Designing an antibody Fv against a TNase-like protein

The binder covered a surface made mostly of loops, edged by parts of helices, on a TNase-like domain-containing protein from metagenomes. This surface mixed hydrophobic side chains with charged ones and exposed backbone.

Target sequence, possibly a single domain of the protein: MPPHDFKLFPELTNNQMQFYYFDSPHKQMVEPFDAKVVRVKDGDTIQVTMDDRDFDFPIRLSRIAAPELKERGGLASQKWLAKEIEGEDVQIVLTPQRVEKWGRLLAEIYHIGLSLNQQSLEQGYSIKFEEIENAAIS

Starting Fv: VH: QVQLVQSGAEVKKPGASVKVSCKASGYTFTSYGINWMRQAPGQGLEWMGWIMPRILFIKYADKFQGRVTFTLDTSISTAYMELSRLRSDDTAVYYCARQSNSDTASDYWGQGTLVTVSS VL: DVVMTQSPLSLPVTLGQPASISCRSSQSLLYSDGNNDLHWYLQKPGQSPQLLIYKASNRFSGVPDRFSGSGSGTDFTLKISRVEAEDVGVYYCMQSLHFPYTFGQGTKLEIK

Binder residues are marked HC (heavy chain) or LC (light chain), and unmarked residues belong to the target. Numbering is sequential along each chain. All structures and effects on binding were computed from a model's assessment of the interface, and none was measured.

At the start, HC CDR2 lay against Pro67, Arg72 and the stretch from Gln123 to Ile127. HC CDR3 and LC CDR1 converged on Lys128.

1. Here HC serine 102 to aspartate, with HC threonine 104 to isoleucine, sharply lowered predicted binding relative to the start. The backbone of HC Ser102 had hydrogen-bonded to Lys128, and HC Thr104 had rested against that lysine. The variant could not be placed reliably, so repulsion between the new aspartate and nearby Glu122 was only a possibility.

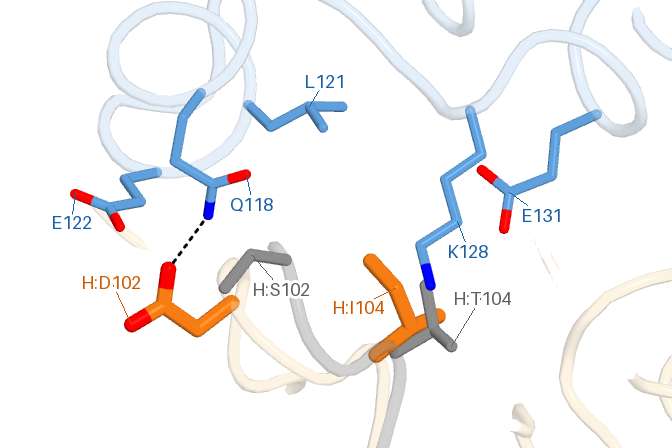
HC serine 102 to aspartate and HC threonine 104 to isoleucine near Glu122 and Lys128, with old side chains gray, new ones orange and target residues blue. In every panel, a dashed line is a polar contact in that particular model; the text counts only contacts that most of the models share.

2. HC arginine 54 to glutamine, with LC serine 32 to threonine, gave what the model judged probably a worse binder. HC Arg54 had bonded to the Gln123 backbone and lain against Gly124 and Tyr125, while LC Ser32 only grazed Arg63. Losing the arginine seemed the likelier cause, but no dependable structure emerged to check this.

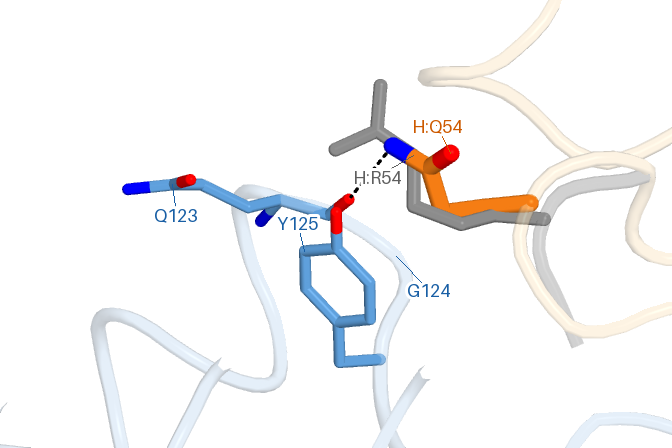
HC arginine 54 to glutamine beside Gln123, Gly124 and Tyr125.

3. For the variant with HC serine 31 to asparagine and HC leucine 56 to lysine, the predicted strength of binding grew. HC Asn31 made no lasting contact where the serine had brushed the target, and HC Lys56 leaned on Arg72 as the leucine had. These contacts did not explain the gain, although elsewhere LC Tyr31 added a hydrogen bond to Arg63 and contact with Leu121. Both changes were carried forward.

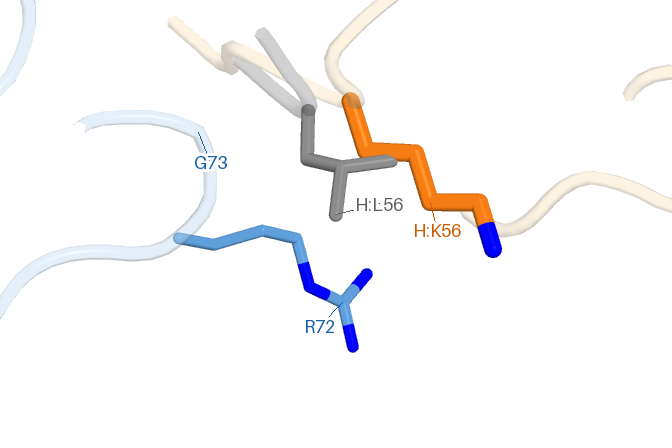
HC leucine 56 to lysine beside Arg72 and Gly73.

4. LC histidine 98 to tyrosine, with LC phenylalanine 99 to tyrosine, made modelled binding much weaker than in the best design so far. In CDR3, LC His98 had lacked a consistent partner, while LC Phe99 touched Ile127. An added hydroxyl may have been unwelcome against that hydrophobic side chain, but the variant's placement was uncertain.

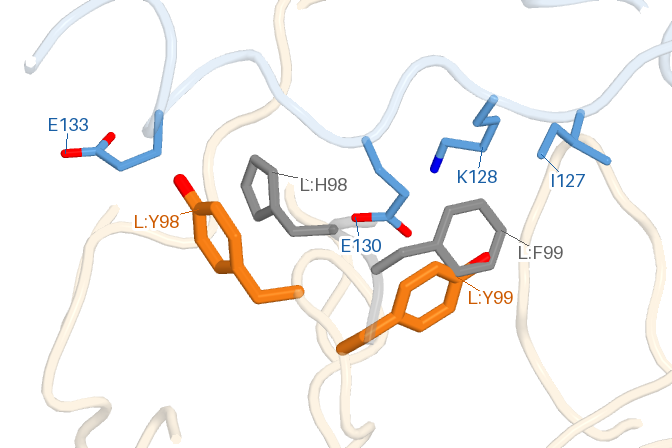
LC histidine 98 to tyrosine and LC phenylalanine 99 to tyrosine near Ile127 and Glu130.

5. Here HC arginine 54 to asparagine lowered predicted binding. Asparagine kept the bond to the Gln123 backbone and the contact with Tyr125, so the local picture did not account for the drop. HC CDR3 gained some packing, but LC Tyr31 lost a hydrogen bond to Arg63 and LC Ser32 lost one to Glu130, suggesting a cost paid across the interface.

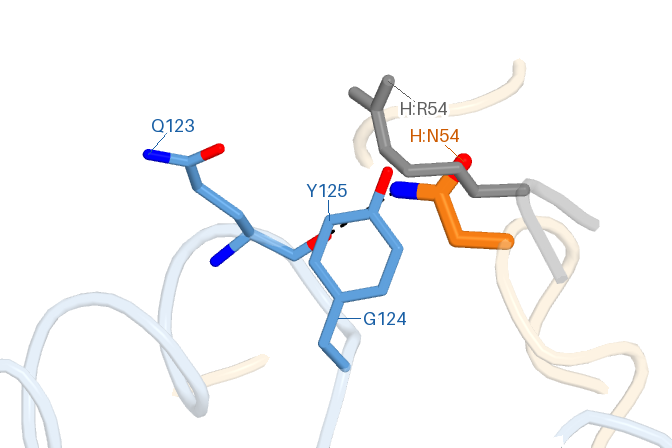
HC arginine 54 to asparagine beside Gln123, Gly124 and Tyr125.

6. HC phenylalanine 57 to histidine, with HC aspartate 103 to leucine, was computed to give probably a far worse binder. HC Phe57 had covered Pro67 and Ile127, whereas HC Asp103 scarcely reached Lys128. A smaller, more polar ring may have suited that hydrophobic patch poorly, though no reliable complex emerged and the changes were not separated.

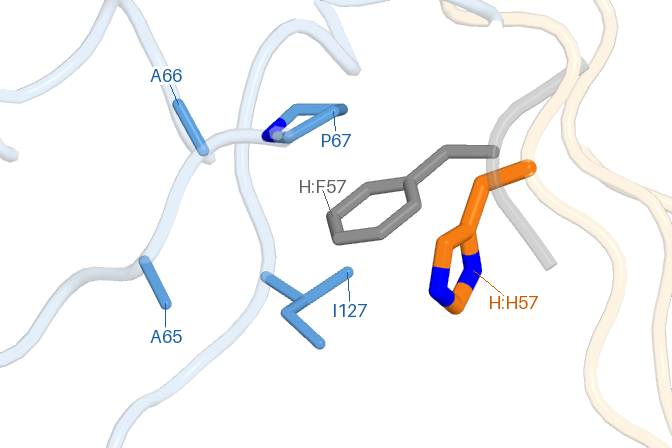
HC phenylalanine 57 to histidine near Pro67 and Ile127.

7. With HC arginine 54 to histidine and HC isoleucine 55 to asparagine, the predicted strength of binding persisted at about the same level. Histidine kept the bond to the Gln123 backbone. HC Asn55 traded the isoleucine's contacts with Pro67, Gly73, Ala76 and Tyr125 for a hydrogen bond to the Gly124 backbone. Gains and losses apparently balanced, and neither change was kept.

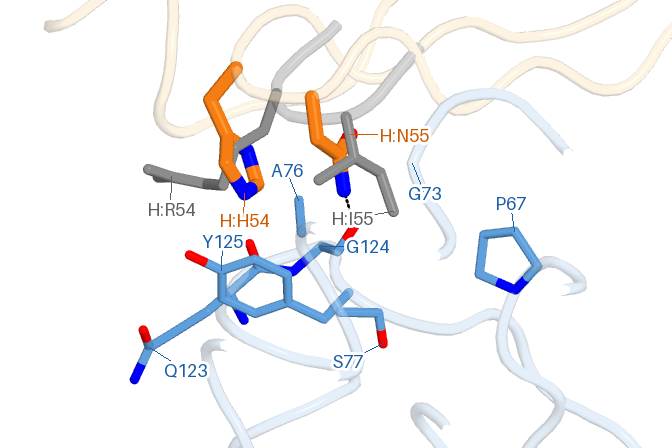
HC arginine 54 to histidine and HC isoleucine 55 to asparagine near Pro67, Gln123, Gly124 and Tyr125.

8. HC asparagine 101 to tryptophan, with LC tyrosine 31 to isoleucine, made expected binding far weaker. HC Asn101 had bonded to the Glu122 backbone. LC Tyr31 had hydrogen-bonded to Arg63 while nestling among Leu121, Lys128 and Glu130. Isoleucine's side chain cannot form such bonds, and tryptophan may have been too bulky, but the new contacts could not be determined.

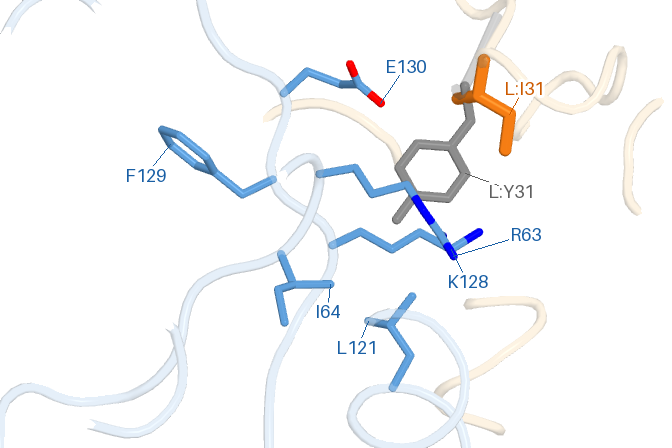
LC tyrosine 31 to isoleucine, overlaid on the earlier design's pose, near Arg63, Lys128 and Glu130.

9. Here HC phenylalanine 57 to isoleucine, with LC tyrosine 31 to arginine, greatly lowered predicted binding. The pair removed the rings that had lain against Pro67 and Ile127 on one side and Arg63 and Lys128 on the other. Those last two residues might also have repelled the incoming arginine, although the model found no trustworthy arrangement.

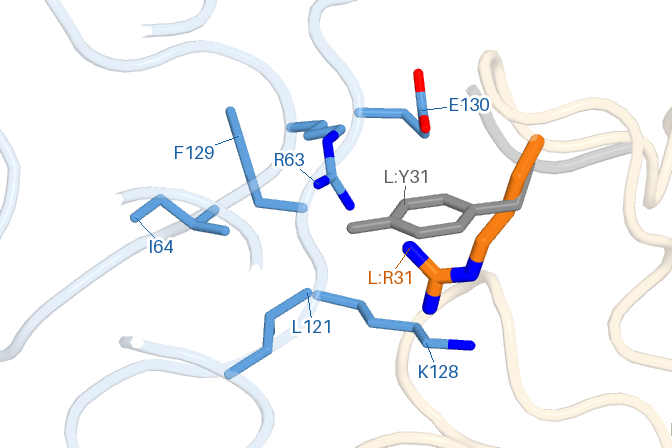
LC tyrosine 31 to arginine, overlaid on the earlier design's pose, near Arg63 and Lys128.

10. HC phenylalanine 57 to tryptophan gave, by prediction, probably a better binder. The larger ring retained Pro67 and Ile127, reached Ala66, Glu71 and Ser126, and hydrogen-bonded to Glu71. Indole combines a broad nonpolar face with an NH donor, which plausibly suited a hydrophobic patch bordered by a carboxylate. This variant became the best design so far.

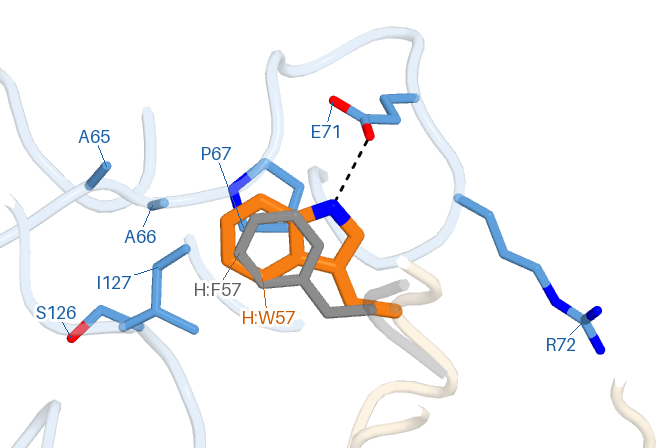
HC phenylalanine 57 to tryptophan among Ala66, Pro67, Glu71 and Ile127.

11. For HC tryptophan 57 to isoleucine with HC serine 102 to arginine, the modelled strength of binding shrank greatly. Of the tryptophan's partners, isoleucine kept only Pro67. HC Arg102 formed a salt bridge with Glu122 but gave up the backbone bond to Lys128. The new charge pair apparently could not offset these losses.

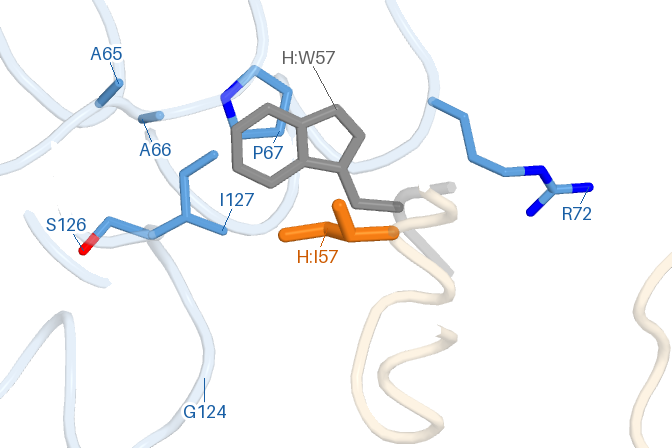
HC tryptophan 57 to isoleucine near Ala66, Pro67 and Ile127.

12. HC lysine 56 to leucine, with HC tryptophan 57 to methionine, made predicted binding weaker. Leucine still touched Arg72 and removed a close pairing of positive charges. Methionine held Pro67 and Ile127 but lost Ala66, Ser126 and the bond to Glu71, which plausibly outweighed that relief. The binder also shifted, and HC Asn101 lost its bond to the Glu122 backbone.

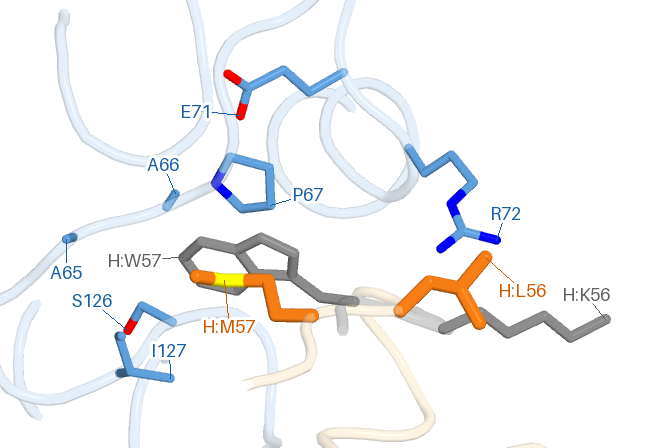
HC lysine 56 to leucine and HC tryptophan 57 to methionine near Pro67, Glu71 and Arg72.

13. Here HC proline 53 to threonine, with HC serine 102 to threonine, raised predicted binding. HC Thr102 preserved the backbone bond to Lys128 and added contact with Leu121 and Glu122, presumably through its extra methyl group. HC Thr53, like the proline, had no stable target contact, but it may have relaxed the loop, since neighbouring HC Met52 now reached Tyr125 and Ser126. Neither change was tested alone, and both were kept.

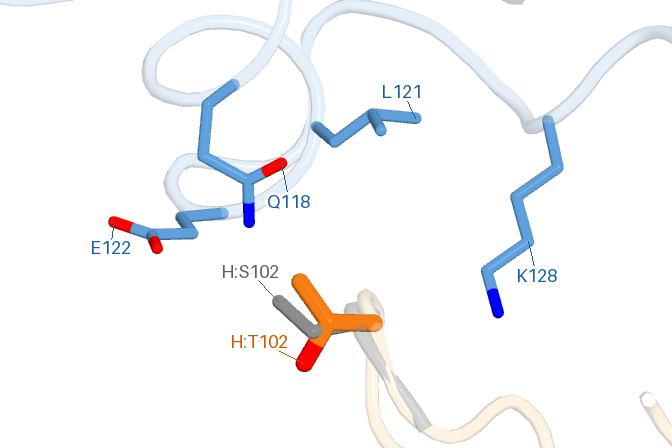
HC serine 102 to threonine beside Leu121, Glu122 and Lys128.

14. HC tryptophan 57 to phenylalanine was modelled as probably giving a worse binder than the best design so far. Phenylalanine still covered Pro67 and Ile127 but lost Ala65, Ala66 and Glu71, including the hydrogen bond. This reversal of step 10 again pointed to the value of indole's reach and donor group.

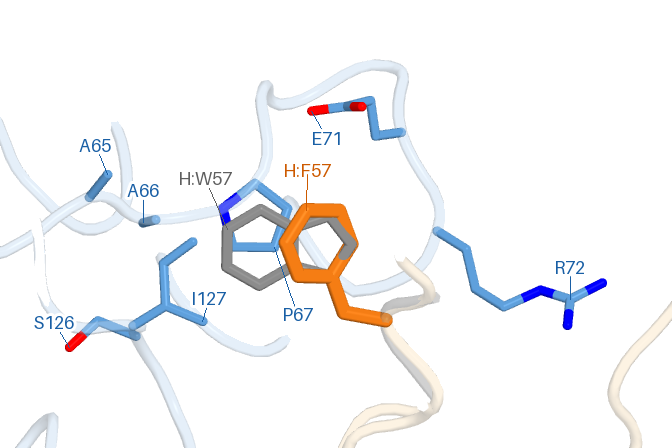
HC tryptophan 57 to phenylalanine near Ala65, Pro67, Glu71 and Ile127.

15. With HC tryptophan 57 to tyrosine and LC aspartate 37 to tryptophan, the expected strength of binding shrank steeply. The pair removed both the indole that had bonded to Glu71 and the carboxylate that had formed a salt bridge with Lys128. Either loss could have mattered, and the resulting structure was too uncertain to interpret.

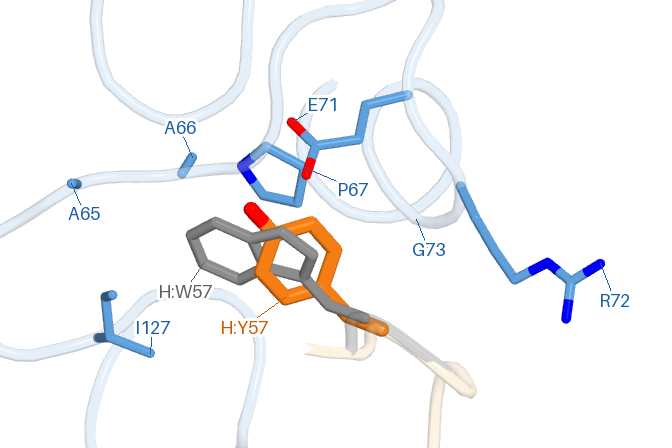
HC tryptophan 57 to tyrosine, overlaid on the earlier design's pose, near Pro67, Glu71 and Ile127.

The best design overall came from step 13, with a confidently modelled interface and far better predicted binding than the start. It carried HC serine 31 to asparagine, HC proline 53 to threonine, HC leucine 56 to lysine, HC phenylalanine 57 to tryptophan and HC serine 102 to threonine.

Final Fv: VH: QVQLVQSGAEVKKPGASVKVSCKASGYTFTNYGINWMRQAPGQGLEWMGWIMTRIKWIKYADKFQGRVTFTLDTSISTAYMELSRLRSDDTAVYYCARQSNTDTASDYWGQGTLVTVSS VL: DVVMTQSPLSLPVTLGQPASISCRSSQSLLYSDGNNDLHWYLQKPGQSPQLLIYKASNRFSGVPDRFSGSGSGTDFTLKISRVEAEDVGVYYCMQSLHFPYTFGQGTKLEIK

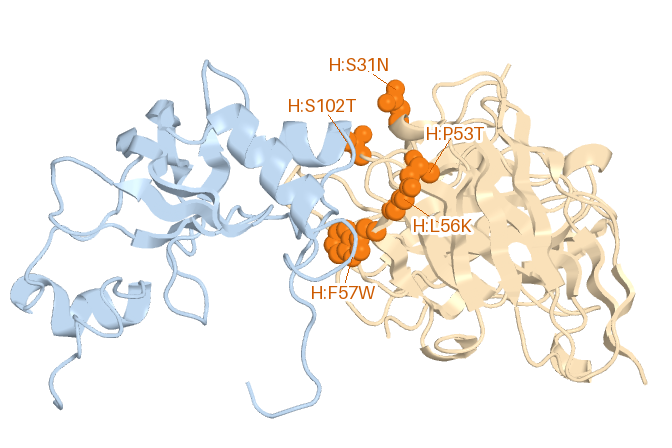
The whole final complex, with the target pale blue, the binder pale orange and side chains that differ from the start as orange spheres.

Against this target, the predictions most clearly favored tryptophan at HC 57, spanning Pro67 and Ile127 while donating a hydrogen bond to Glu71. Around Lys128, they favored a small, neutral threonine at HC 102, a carboxylate at LC 37 and a tyrosine at LC 31 that also bonded to Arg63. HC Asn101 on the Glu122 backbone and LC Phe99 on Ile127 supported the interface, although the evidence for all these positions except HC 57 came from paired changes. At HC 54, arginine fared better than asparagine, while histidine was tolerated alongside HC Asn55. The predictions argued against smaller side chains at HC 57 and, more tentatively, against charge at HC 102 or replacing LC Tyr31 or LC Asp37.